Interviewer: The target is translation initiation factor 5A from Candidatus Altarchaeales: MGSEIDYEEARNLKINRYVLIDDEACKVIAIDHSKPGKHGEAKYRVEGIGIFDDRRRSFIVPASHKVEVPIVDKNTAQVLNATKDTLQLMDMKTFEVFEIPKPTDIDVQSNTEVSYISAVGKRKIVPKQ

The starting binder is a nanobody: QVQLQESGGGLVQPGGSLRLSCAASGRISSTYAMGWFRQAPGKGREFVASIYWGSDYTDYTDSVKGRFTISRDNAKNTMYLQMNNLKPEDTATYYCARIRPTTLVLTLALADHWGQGTQVTVSS

How does it sit?

Designer: All structures and binding outcomes here are computed predictions, not measurements. Numbering is sequential along each chain, not an antibody scheme. In CDR1, Arg27, Ser29 and Ser30 gather around target Glu68, while Thr31 rests on target Phe59. CDR2 covers target Lys43, Pro62 and His65, with Gly54 pairing backbones with target Lys66. In CDR3, Arg100 forms a salt bridge with target Asp22, Pro101 pairs backbones with target Ile60, and Leu104 lies against target Lys43.

Interviewer: What does G54K in CDR2 do?

Designer: It is predicted to be tolerated, with no gain. Lysine keeps glycine's backbone hydrogen bond and adds packing against target His65 and Lys66. Binder Ser30 gains hydrogen bonds to target Glu68 while other CDR1 bonds disappear, so the effects may cancel. The start remains the running best.

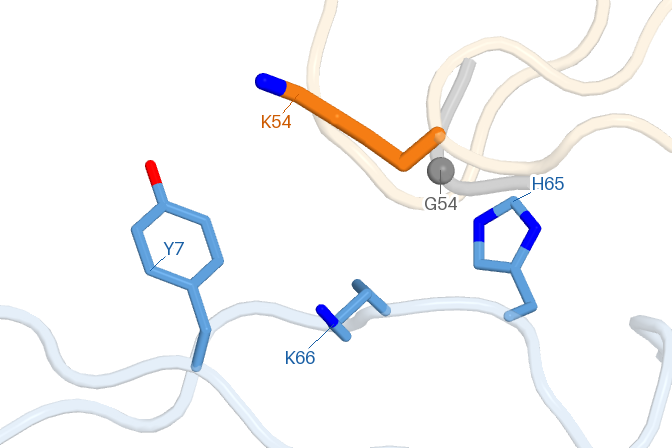
G54K beside target Tyr7, His65 and Lys66, with the old side chain gray, the new one orange and target residues blue. Dashes in these pictures mark polar contacts in a single prediction; only those that persist from model to model count as bonds in the text.

Interviewer: And T31R in CDR1?

Designer: That candidate is expected to be a far weaker binder and is dropped. Threonine rests on target Phe59, whereas the arginine version cannot be placed reliably. A long, charged side chain may simply not fit.

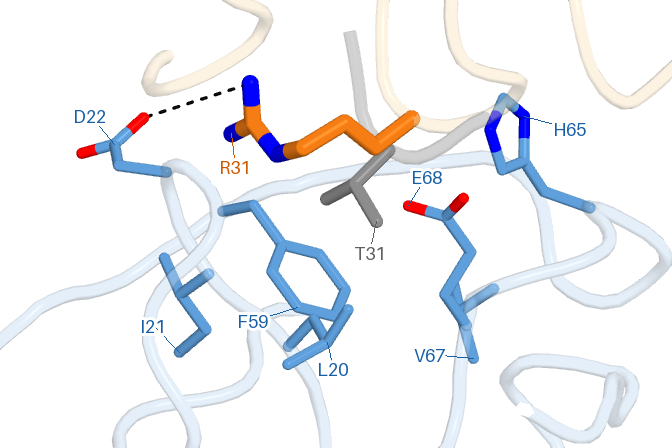
T31R with nearby target residues, including Asp22, Phe59 and Val67.

Interviewer: How about G54N?

Designer: It is predicted to bind about as well, so glycine stays. Asparagine retains the backbone pairing, lies against target His65 and Lys66, and adds a hydrogen bond to the latter's backbone. CDR1's bonds rearrange as they do with lysine, perhaps offsetting the additions.

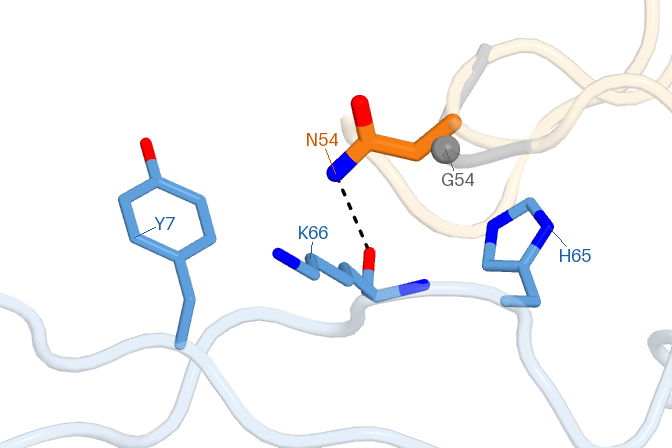
G54N beside target Tyr7, His65 and Lys66.

Interviewer: What happens with L104Y in CDR3?

Designer: It is predicted to bind better and becomes the running best. Tyrosine preserves leucine's packing and backbone hydrogen bond with target Lys43, and also reaches target Ser34 and Ile60. The broad ring probably covers these strands more fully.

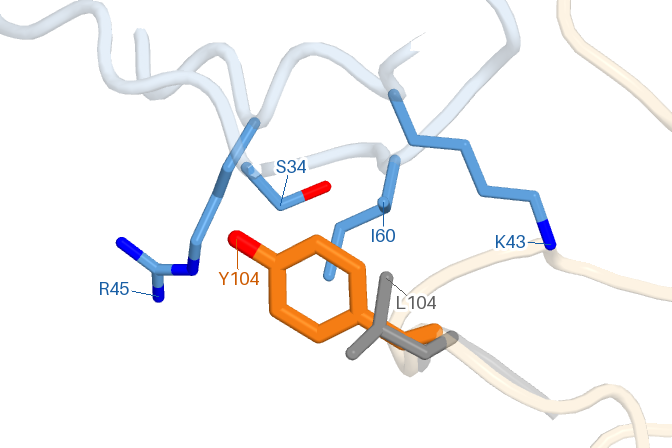
L104Y among target Ser34, Lys43, Arg45 and Ile60.

Interviewer: And T102L, in the same loop?

Designer: The calculation is indifferent, so threonine stays. Either side chain only grazes target Ser58 and Ile60, which likely leaves extra hydrophobic bulk little to cover. Binder Tyr32 gains a hydrogen bond to target Asp22, without evident benefit.

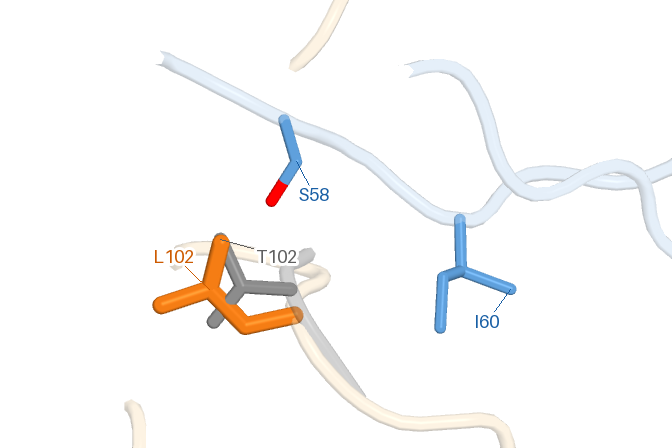
T102L near target Ser58 and Ile60.

Interviewer: What about its neighbor, with P101A?

Designer: It is predicted to be tolerated but no better, and is not kept. The backbone hydrogen bond with target Ile60 survives without proline's ring. Elsewhere, binder Tyr32 gains its bond to target Asp22, while losses include binder Tyr104's contact with target Ser34.

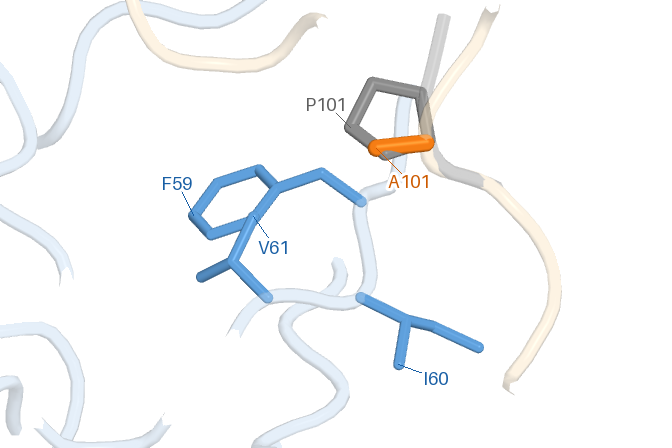
P101A alongside target Phe59, Ile60 and Val61.

Interviewer: How does S55E in CDR2 fare?

Designer: It is predicted to be severely damaging, so serine remains. Serine sits against target His65; with glutamate, no dependable arrangement emerges. Added length or charge could be responsible, but there are no new contacts to judge from.

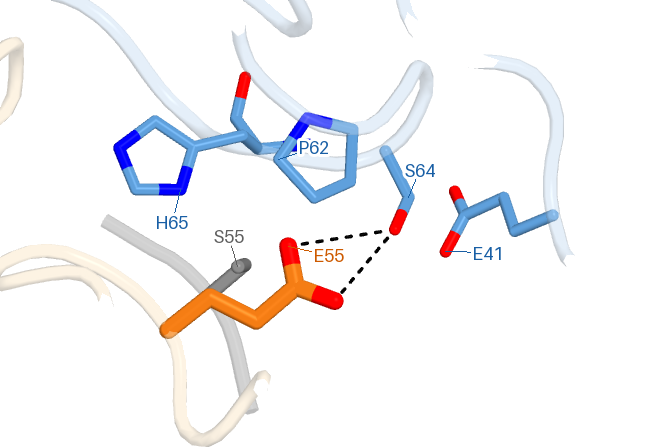
S55E near target Glu41, Pro62, Ser64 and His65.

Interviewer: What does Y104F do?

Designer: It is predicted to bind more weakly, and tyrosine stays. Phenylalanine meets the same target residues, Ser34, Lys43 and Ile60, and keeps the backbone hydrogen bond. Tyrosine's hydroxyl therefore seems to matter, although the contacts don't show why.

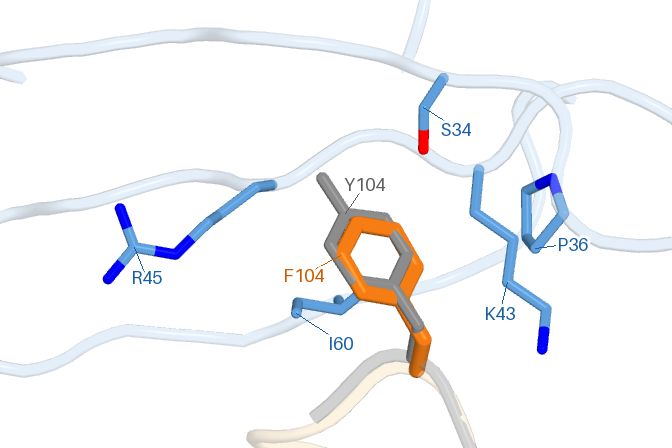
Y104F among target Ser34, Pro36, Lys43, Arg45 and Ile60.

Interviewer: And S30Y in CDR1?

Designer: This candidate is expected to be a stronger binder and becomes the running best, retaining Tyr104. Serine's side-chain hydrogen bonds to the backbone of target Lys66 and Glu68 give way to ring packing against those residues and target Tyr7. Its backbone bonds to target His65 and Glu68 persist, and binder Tyr32 gains the bond to target Asp22. Covering more surface plausibly outweighs the lost bonds.

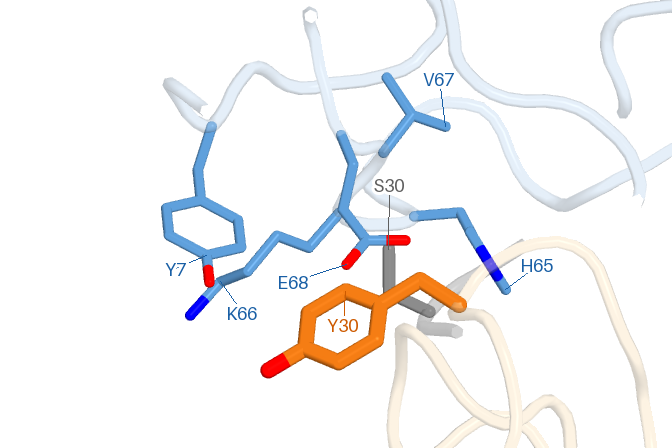
S30Y beside target Tyr7, His65, Lys66, Val67 and Glu68.

Interviewer: What does G54K do on this background?

Designer: Here it is predicted to bind more tightly, and it joins the running best. Lysine again lies along target His65 and Lys66, keeping the backbone pairing but giving up glycine's bond to that histidine. Binder Tyr30 now reaches target Val67, and binder Ser29 bonds to target Asp23. Since this change is neutral in the starting design, its value seems to depend on one or both new tyrosines.

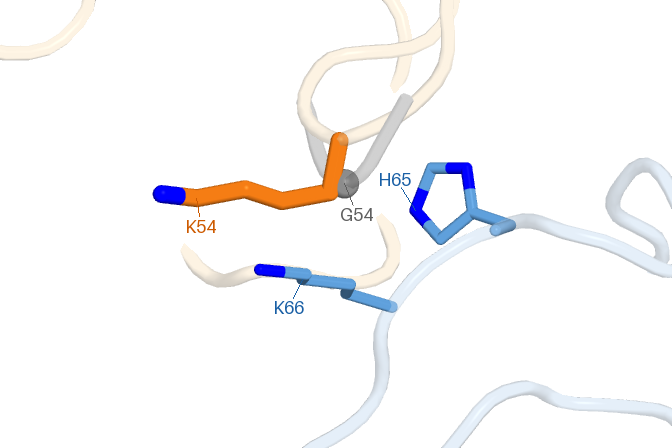
G54K beside target His65 and Lys66.

Interviewer: How about T102I?

Designer: Predicted binding is essentially unchanged, so it isn't adopted. Threonine skims target Arg45, Ser58 and Ile60, and isoleucine skims only the latter pair. As with leucine, the position seems too peripheral to reward hydrophobicity.

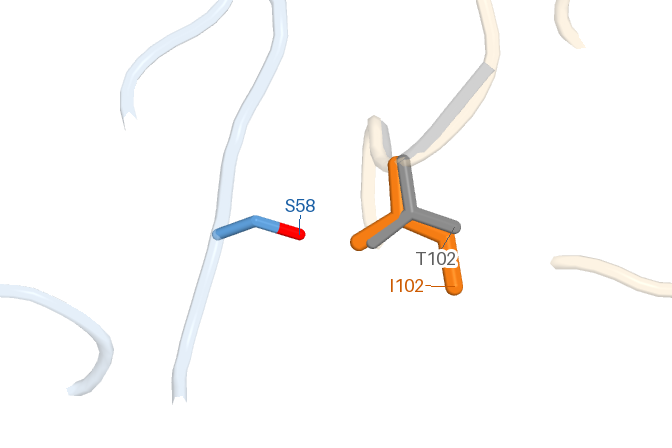
T102I near target Ser58.

Interviewer: And Y57K in CDR2?

Designer: It is disfavored by the calculation and set aside. Tyrosine spreads across target Glu41, Lys43 and Pro62, while lysine holds only the proline. Binder Tyr104 also loses touch with target Ser34. Lost ring packing is a likely cause, possibly compounded by positive charge near target Lys43.

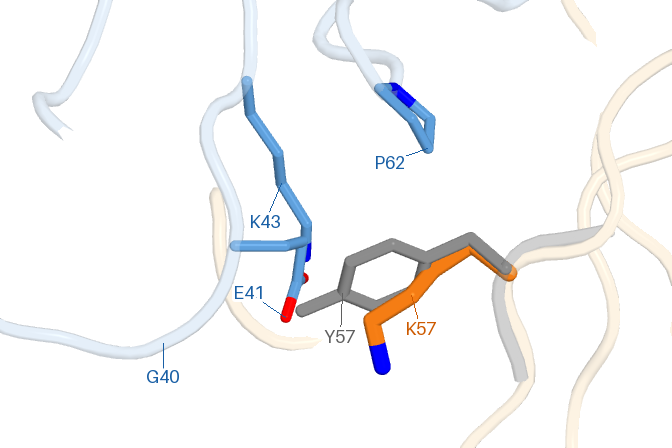
Y57K beside target Gly40, Glu41, Lys43 and Pro62.

Interviewer: What comes of S29Y in CDR1?

Designer: It is predicted to bind far worse, so serine stays. Its hydrogen bond to target Asp23 is replaced by a ring lying against target Asp22 and Asp23. Shielding those carboxylates from water without bonding to them is probably costly.

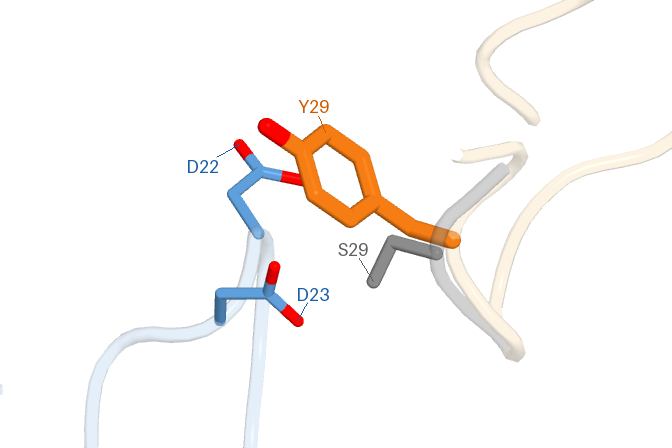
S29Y beside target Asp22 and Asp23.

Interviewer: And T107S in CDR3?

Designer: It is predicted to be neutral, leaving the running best as it is. Neither side chain makes lasting contact with the target, so removing a methyl group presumably matters little.

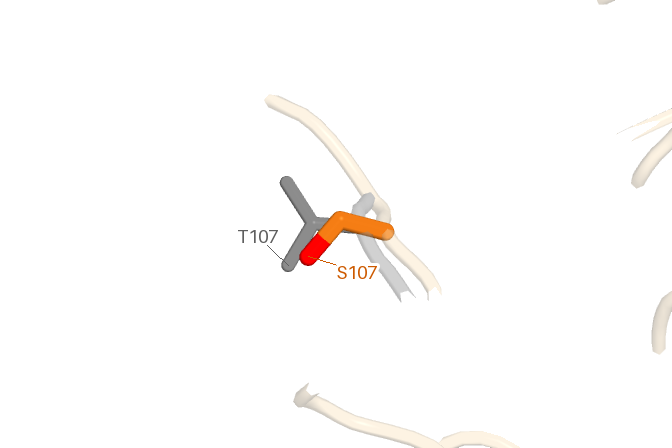
T107S, with no target residue close enough to draw.

Interviewer: What about P101N?

Designer: That candidate is expected to be a much weaker binder and is discarded. Asparagine keeps the backbone pairing with target Ile60 and even adds a side-chain bond to that backbone. Binder Thr31 gains a bond to target Asp22's backbone, while binder Ser29 loses its bond to target Asp23. These contacts don't readily explain so large a drop. Since alanine is tolerated, I suspect the cost of burying a polar amide more than the loss of proline.

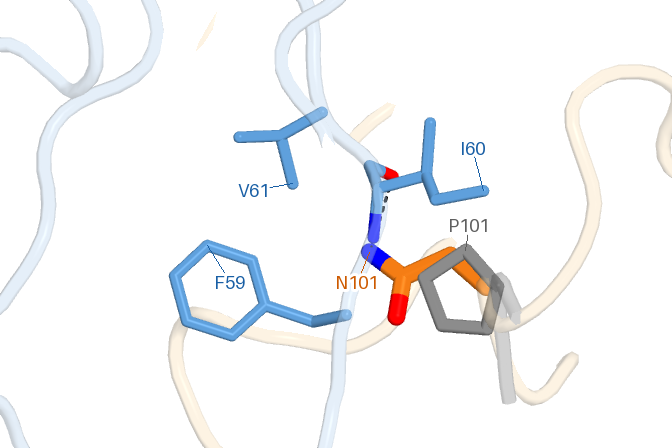
P101N alongside target Phe59, Ile60 and Val61.

Interviewer: Which design is best overall?

Designer: S30Y/G54K/L104Y, which has a confidently modelled interface and is predicted to bind far better than the start. Its sequence is: QVQLQESGGGLVQPGGSLRLSCAASGRISYTYAMGWFRQAPGKGREFVASIYWKSDYTDYTDSVKGRFTISRDNAKNTMYLQMNNLKPEDTATYYCARIRPTTYVLTLALADHWGQGTQVTVSS

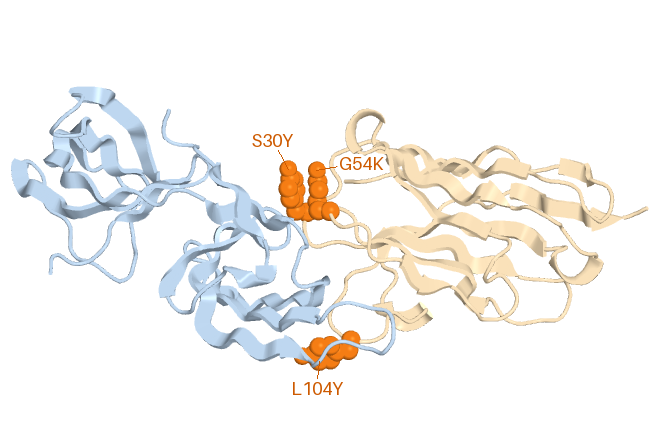
The whole final complex, target pale blue and binder pale orange, with the S30Y/G54K/L104Y side chains as orange spheres.

Interviewer: So what does this target want from a binder?

Designer: The predictions favor tyrosines spread over its strands: binder position 30 against target Tyr7 and Lys66 through Glu68, position 57 against target Lys43 and Pro62, and position 104 across target Ser34, Lys43 and Ile60, where phenylalanine falls short. With those present, they favor lysine at binder position 54, along target His65 and Lys66.

The modelled interface also rests on backbone pairing at binder positions 54 and 101, on binder Tyr52, and on salt bridges from binder Arg27 and Arg100, though that tyrosine and those arginines go untested. Binder positions 102 and 107 seem to offer little.

Elsewhere on the binder, the predictions favor compact side chains: serine at 29 and 55, threonine at 31, and proline or alanine at 101. They argue against a bulky ring at 29 facing the target's acidic loop, arginine at 31, glutamate at 55, lysine at 57 and asparagine at 101.